# Design review: a nanobody against bacterial PhnA protein

Target sequence, PhnA: MVVKDSNGNQLNDGDSVSVIKDLSPKGAPTIKRGTKVKIRLTDNEEEVEGKVNGSMMVLRVEFLKKL

Starting nanobody, numbered sequentially along the chain: QVQLQESGGGLVQAGGSLRLSCAASGGTSSLQTMAWFRQAPGKAREFAAGIAVENGATDYEDSVKGRFTISRDNAKNTMYLQMNSLKPEDTAVYYCAATRAYIDDDLSKPSYYSYWGKGTQVTVSS

Predicted structure:
């Protein structure tokens, strides 16, 4: 299983990524474009997890760019 | 792994009501969004309704708005779809879907959902 960011670049545990657009879920706080996150891989190639604003979150790779 | 199990489907006359349930199990404390999708024979799977787990915010496809109500019992990790004023056009397999991921405000994209139930058939006769 190979996990890739929004540009097709491979992601690995410990990589840093940037959020490529504002993520504004219904009724929840916005994650701003440019937010940096240190990630770890999950068992899903379309997702990673990392700490954002003090909370562990799962993020879709389509919203991420490897730094 | 999160597992989803739908129930409550069946045959109903037009104008009638059904309530679908979706029980979630297996590490469900991190779910962010749940939704119902439906698929009629020969058609693409389409969004019906979605609910944000934390705050209960909802969204509906226009064709069901006012007739369907999505809700969730957080303590039981169970999502419901109350379907009133059913029409033959509502005939479909209804799928429960869920994601742990933080997404944008568009709940209607099937690709956002990592976990899917097997579906429950709803048939509305005229």
């Amino acid at each position: 299983m190979v996990v890739k960011d929004s540009n097709g670049n491979q992601l690995n545990d410990g990589d840093s990524v940037s959020v490529i657009k504002d993520l504004s879920p219904k009724g929840a706080p916005t994650i701003k474009r440019g937010t940096k996150v240190k990630i770890r891989l999950t068992d899903n190639e379309e997702e990673v997890e990392g700490k954002v604003n003090g909370s562990m979150m799962v993020l879709r790779v389509e919203f991420l760019k490897k730094l | 792994q999160v597992q989803l199990q739908e129930s409550g489907g069946g045959l109903v006359q037009a104008g009638g009501s059904l309530r679908l349930s979706c029980a979630a199990s297996g590490g469900t404390s991190s779910l962010q969004t749940m939704a119902w999708f439906r698929q009629a024979p020969g058609k693409a799977r389409e969004f019906a309704a979605g609910i944000a787990v934390e705050n209960g915010a909802t969204d509906y496809e226009d064709s069901v708005k006012g007739r369907f109500t999505i809700s969730r019992d957080n303590a039981k990790n169970t999502m419901y779809l109350q379907m009133n004023s059913l029409k033959p056009e509502d005939t479909a397999v209804y799928y429960c879907a869920a994601t742990r991921a933080y997404i944008d405000d568009d709940l209607s994209k099937p690709s956002y959902y990592s976990y899917w139930g097997k579906g429950t058939q709803v048939t509305v006769s005229s």

All structures and binding outcomes here are computed predictions, not experimental measurements.

## 1. I103E

The predicted call on I103E is that it greatly reduces binding relative to the starting design, which serves as the reference. In CDR3, I103 only grazes target L23, S24, P25, R60 and F63, and the glutamate variant cannot be placed reliably on the target. Such light contacts do not explain so large a loss. The swap is dropped.

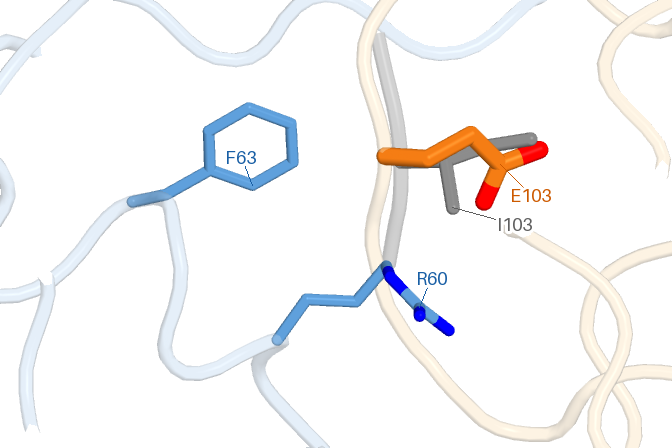
I103E beside target R60 and F63, with the old side chain in gray, the new one in orange and target residues in blue. Throughout, dashed lines are the polar contacts of just the one model drawn; the text goes by what most predictions agree on, which may be fewer bonds.

## 2. D104Q and Y112Q

Modelling places D104Q with Y112Q far below the reference. In the reference's CDR3, D104 forms a salt bridge with target K21, while Y112 rests against target R60 and F63. The variant has no dependable pose. Losing the charge, the aromatic ring or both could be responsible.

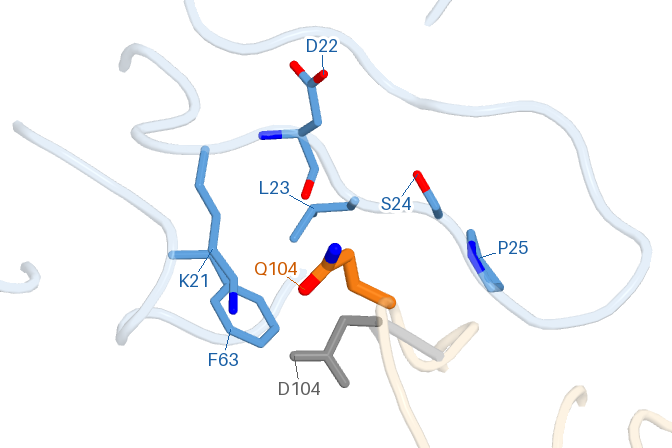
D104Q laid onto the reference pose, with target K21, D22, L23, S24, P25 and F63.

## 3. N55D and D104V

Between the reference and the variant with N55D and D104V, the better predicted binder is the reference, by far. N55 in CDR2 touches target G27 and hydrogen-bonds to its backbone. Aspartate lacks asparagine's side-chain donor, and valine at 104 cannot pair with the charge of target K21. Either could matter, but no clear binding geometry emerges.

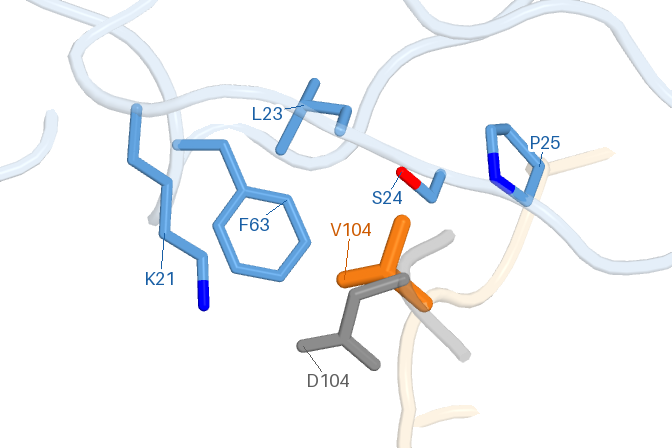
D104V with target K21, L23, S24, P25 and F63.

## 4. Y102K and Y112K

Together, Y102K and Y112K make for a much worse predicted binder, with no settled position on the target. Y102 in CDR3 lies against target P25, I31 and M57, hydrogen-bonds to the backbone of target P29, and pairs backbone to backbone with target V58. Lysine plausibly suits neither site, bringing charge to a nonpolar patch at 102 and a like charge toward target R60 at 112.

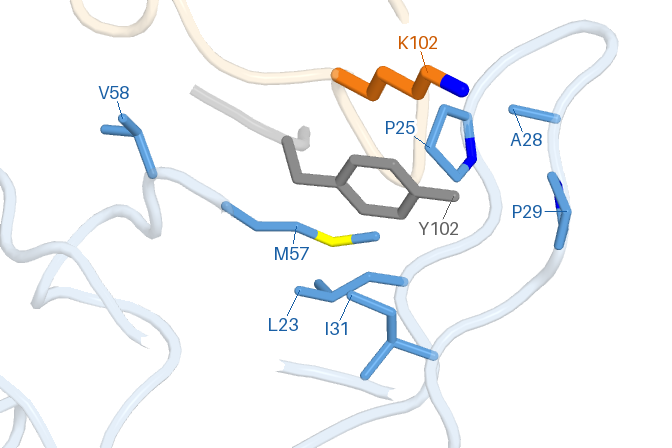
Y102K laid onto the reference pose, with target L23, P25, A28, P29, I31, M57 and V58.

## 5. Y112R

If tested, Y112R is expected to come out behind the reference. It removes the ring that sits against target R60 and F63, and the variant's placement is uncertain. Because this swap stands alone, it suggests that tyrosine fits here better than a flexible, positive side chain.

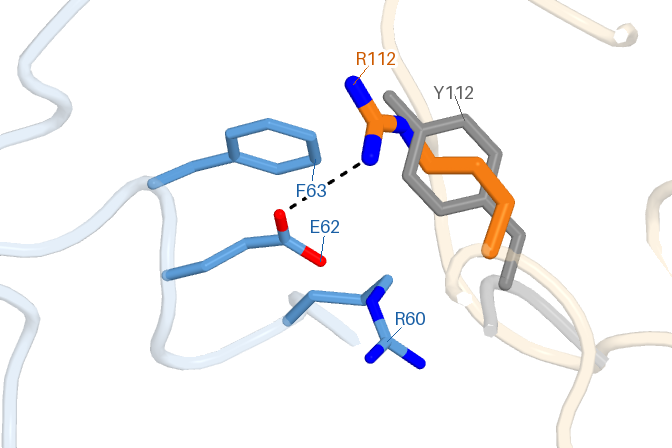
Y112R with target R60, E62 and F63.

## 6. Y102V

For Y102V, the prediction is enhanced binding. Valine gives up tyrosine's contacts with target P25 and P29, but keeps those with I31 and M57 and the backbone hydrogen bond with V58. It also reaches target L59, while binder A101 gains contact with target E47. A compact hydrophobic side chain may sit more comfortably against this target strand. The variant becomes the reference.

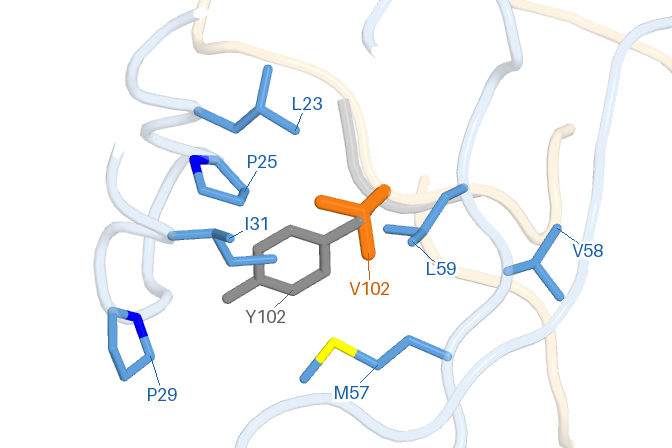
Y102V with target L23, P25, P29, I31, M57, V58 and L59.

## 7. D104T and Y112D

D104T with Y112D is computed to rank far below the reference. T104 loses the salt bridge to target K21, and D112 only brushes target R60, where tyrosine covered both R60 and F63. Binder Q1, S111 and S114 also lose hydrogen bonds. Gains elsewhere, including a salt bridge from binder R100 to target D43, apparently cannot compensate.

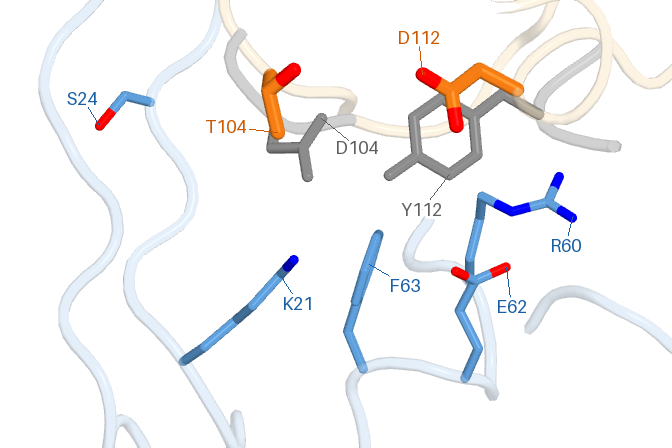
D104T and Y112D with target K21, S24, R60, E62 and F63.

## 8. S111N and Y112T

Given the reference and the variant with S111N and Y112T, the predictions strongly prefer the reference. The backbone hydrogen bond from binder position 111 to target R60 disappears, as does the tyrosine's packing against target R60 and F63. Both new residues merely skim R60. Threonine may be too small to replace the ring, though its effect is not isolated.

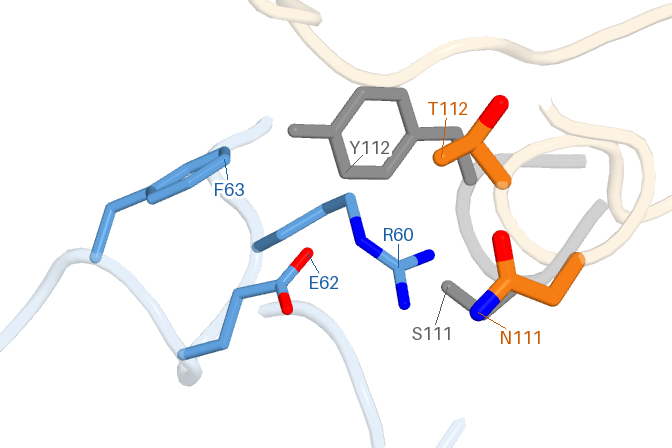
S111N and Y112T with target R60, E62 and F63.

## 9. T33L and S111H

Against PhnA, T33L with S111H makes for a better modelled binder. In CDR1, T33 has no consistent target contact, whereas leucine reaches target K26. In CDR3, H111 keeps the backbone hydrogen bond to target R60 and adds a hydrogen bond to target E62.

Contacts shift nearby: binder Q32 and E54 engage target K26, while binder N55 and A57 let go of that loop. Both new side chains seem to profit from longer reach, but neither can be credited alone. Both enter the reference.

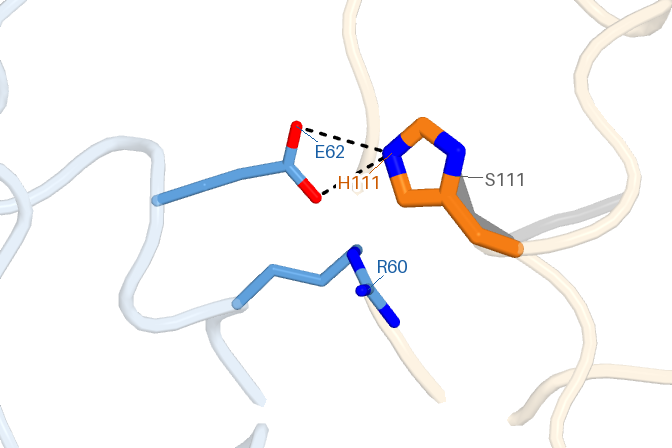
S111H with target R60 and E62.

## 10. Q32R and I103E

In a test, Q32R with I103E is predicted to finish ahead of the reference. R32 in CDR1 retains glutamine's hydrogen bond to the backbone of target K26 and adds packing against target P25. Position 103 trades a backbone hydrogen bond with target S24 for its own contact with P25 and bond to the K26 backbone.

I103E alone fares badly in variant 1, so its value appears to depend on its surroundings. R32 may balance its charge, or the earlier swaps may position the loop for it. This variant becomes the reference.

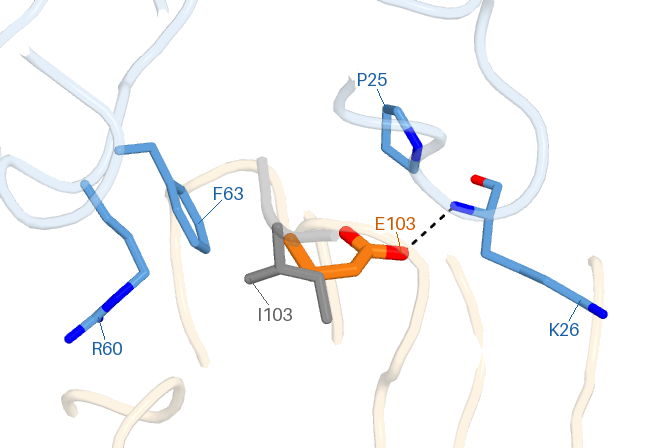
I103E with target P25, K26, R60 and F63.

## 11. D104E and D105E

The computed verdict on D104E with D105E is reduced binding. In the reference, D104 now lies against target K21 and F63, forms a salt bridge with K21 and shares a backbone hydrogen bond with target S24. E104 keeps all of this and adds target L23, while position 105 stays at the fringe of S24. The contacts do not explain the decline, and both aspartates stay.

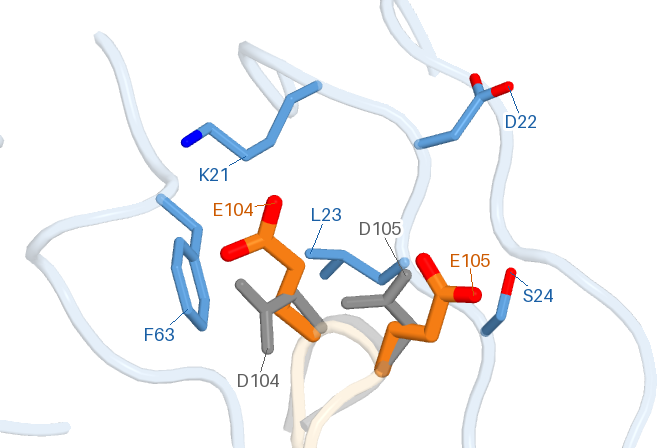
D104E and D105E with target K21, D22, L23, S24 and F63.

## 12. D104T

Prediction puts D104T far below the reference. Threonine still touches target F63 but loses target K21 and the backbone bond with target S24. Binder Y112 also loses its backbone hydrogen bond to target R60. This single swap suggests that aspartate both supplies a charge partner and helps hold CDR3 in place.

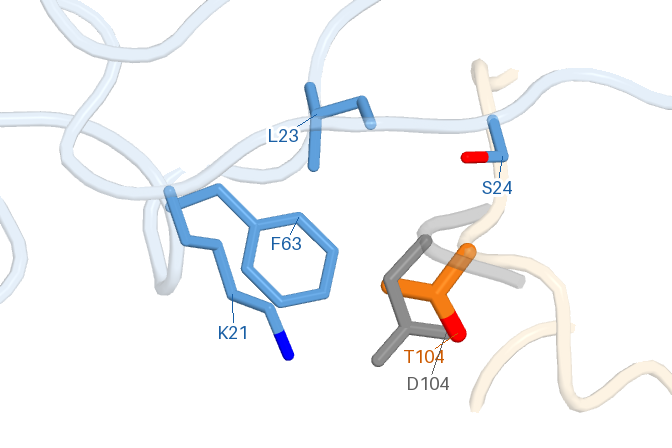
D104T with target K21, L23, S24 and F63.

## 13. E103N and L107M

Of the reference and the variant with E103N and L107M, the reference is expected to bind much better. N103 leaves target P25 and K26 for target F63, and binder R32 loses its bond to the K26 backbone. M107 in CDR3 contacts K26, as leucine does. The contacts point toward position 103, although methionine may contribute.

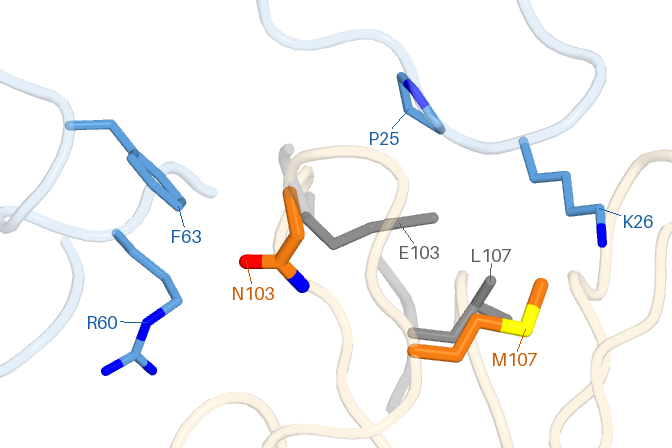
E103N and L107M with target P25, K26, R60 and F63.

## 14. D59P and E103R

D59P with E103R yields a far worse predicted binder, without a trustworthy pose. D59 in CDR2 hardly meets target K26, whereas E103 engages both target P25 and K26. Arginine could be repelled by target K26 or binder R32, and proline could distort CDR2. The pair does not distinguish these possibilities.

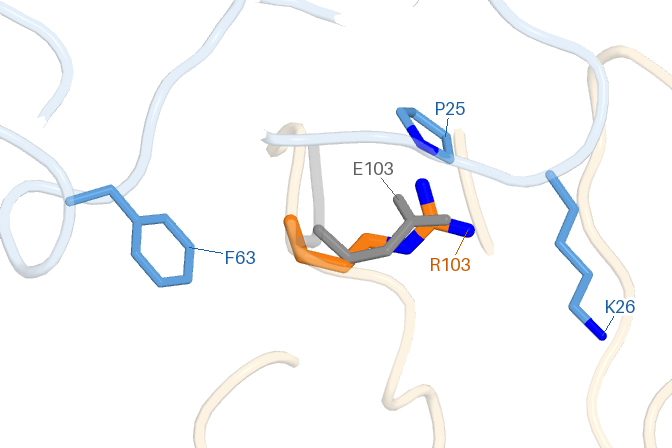
E103R with target P25, K26 and F63.

## 15. R32W and E103W

If tested, R32W with E103W is expected to trail the reference by a wide margin. W32 rests on target P25 and A28, but W103 makes only glancing contact, and neither keeps the hydrogen bond to the target K26 backbone. Binder D104 and Y112 lose backbone bonds too, suggesting that the bulky rings disturb how CDR3 sits.

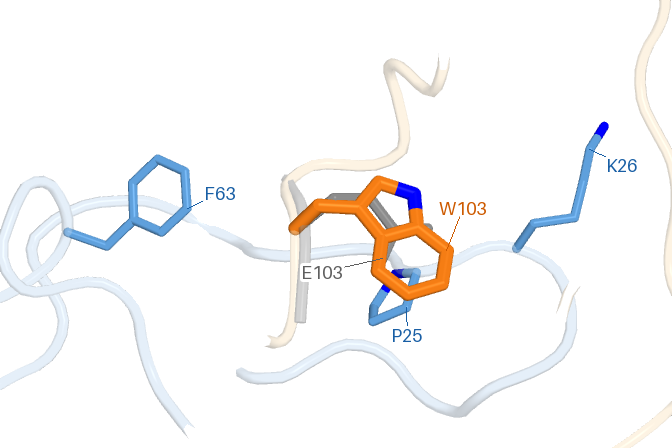
E103W with target P25, K26 and F63.

## 16. R32K

The predicted call on R32K is sharply reduced binding. Lysine preserves the charge but holds no lasting target contact, giving up both P25 and the K26 backbone. Binder D104 also loses its backbone bond with target S24. Arginine's longer reach and broad hydrogen-bonding head probably matter beyond its charge.

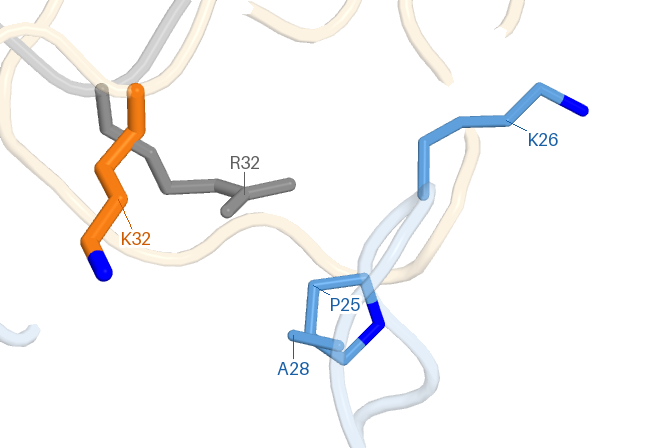
R32K with target P25, K26 and A28.

## 17. D104V and Y112F

Modelling ranks D104V with Y112F far below the reference. V104 retains only target F63, losing K21 and S24. F112 still lies against target R60 but loses the backbone bond to it and the contact with F63. The losses resemble those of D104T, so this result does not show that the tyrosine hydroxyl is itself needed.

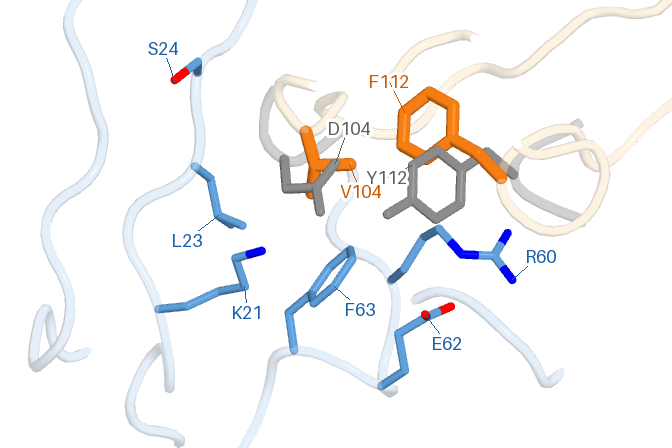
D104V and Y112F with target K21, L23, S24, R60, E62 and F63.

## 18. A101Y

Between the reference and the A101Y variant, the reference is by far the better predicted binder. A101 in CDR3 sits against the target strand residues E47 and V58. With tyrosine there, no convincing complex emerges, most likely because a ring cannot fit where a methyl group does.

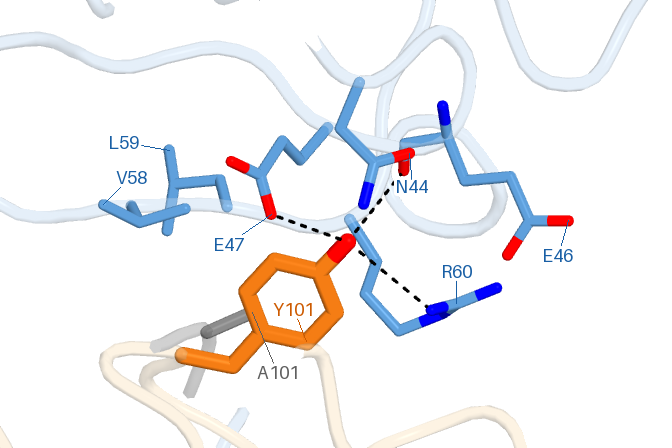
A101Y with target N44, E46, E47, V58, L59 and R60.

## 19. E103T and Y112R

E103T with Y112R makes for a much weaker binder in prediction. T103 loses glutamate's hold on target P25 and K26, and binder R32, D104 and S114 lose hydrogen bonds. R112 gains a salt bridge with target E62, but gives up the backbone bond to target R60 and brings a like charge close to it. The new bridge appears insufficient to offset these costs, and the reference stands.

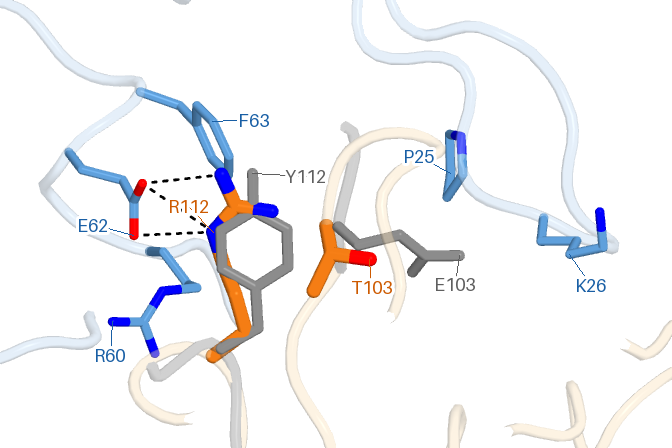
E103T and Y112R with target P25, K26, R60, E62 and F63.

## The final design and what PhnA favors

The best design is variant 10, which carries Q32R, T33L, Y102V, I103E and S111H. It is predicted to bind far better than the start, and its interface is modelled with confidence.

Final sequence: QVQLQESGGGLVQAGGSLRLSCAASGGTSSLRLMAWFRQAPGKAREFAAGIAVENGATDYEDSVKGRFTISRDNAKNTMYLQMNSLKPEDTAVYYCAATRAVEDDDLSKPHYYSYWGKGTQVTVSS

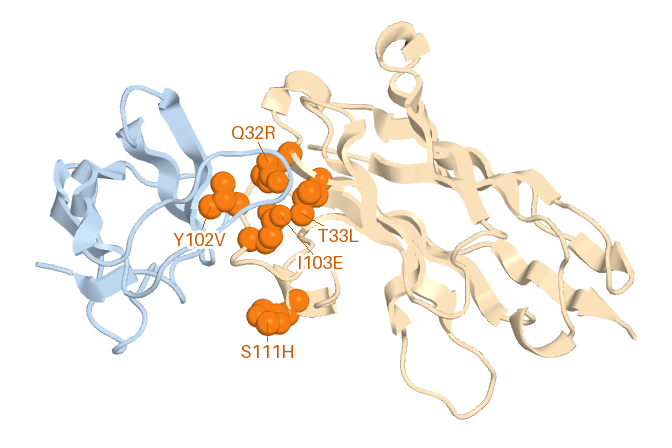
The whole final complex, with the target in pale blue, the binder in pale orange and side chains that differ from the start as orange spheres.

The predictions favor an interface carried mainly by CDR3. Along the target strand from M57 to L59, they prefer a small residue at binder 101 and a compact hydrophobic one at 102, whose backbone pairs with target V58. Binder R100 forms salt bridges with target D43 and E47, and binder S114 hydrogen-bonds to target N44 and E47, though no swap probes either.

At the target loop from K21 to G27, the predictions favor aspartate at binder 104, facing K21. They also favor arginine at 32 together with glutamate at 103, both bonding to the target K26 backbone, with CDR2 and binder L107 in support. Near target R60, E62 and F63, they prefer tyrosine at binder 112 and a hydrogen-bonding histidine at 111, the latter supported only jointly with leucine at 33.

The predictions argue against removing the charge at 104, adding bulk at 101, and placing small or charged residues at 112. They also discourage disturbing the binder's R32 and E103 pair, even by a swap as conservative as arginine to lysine.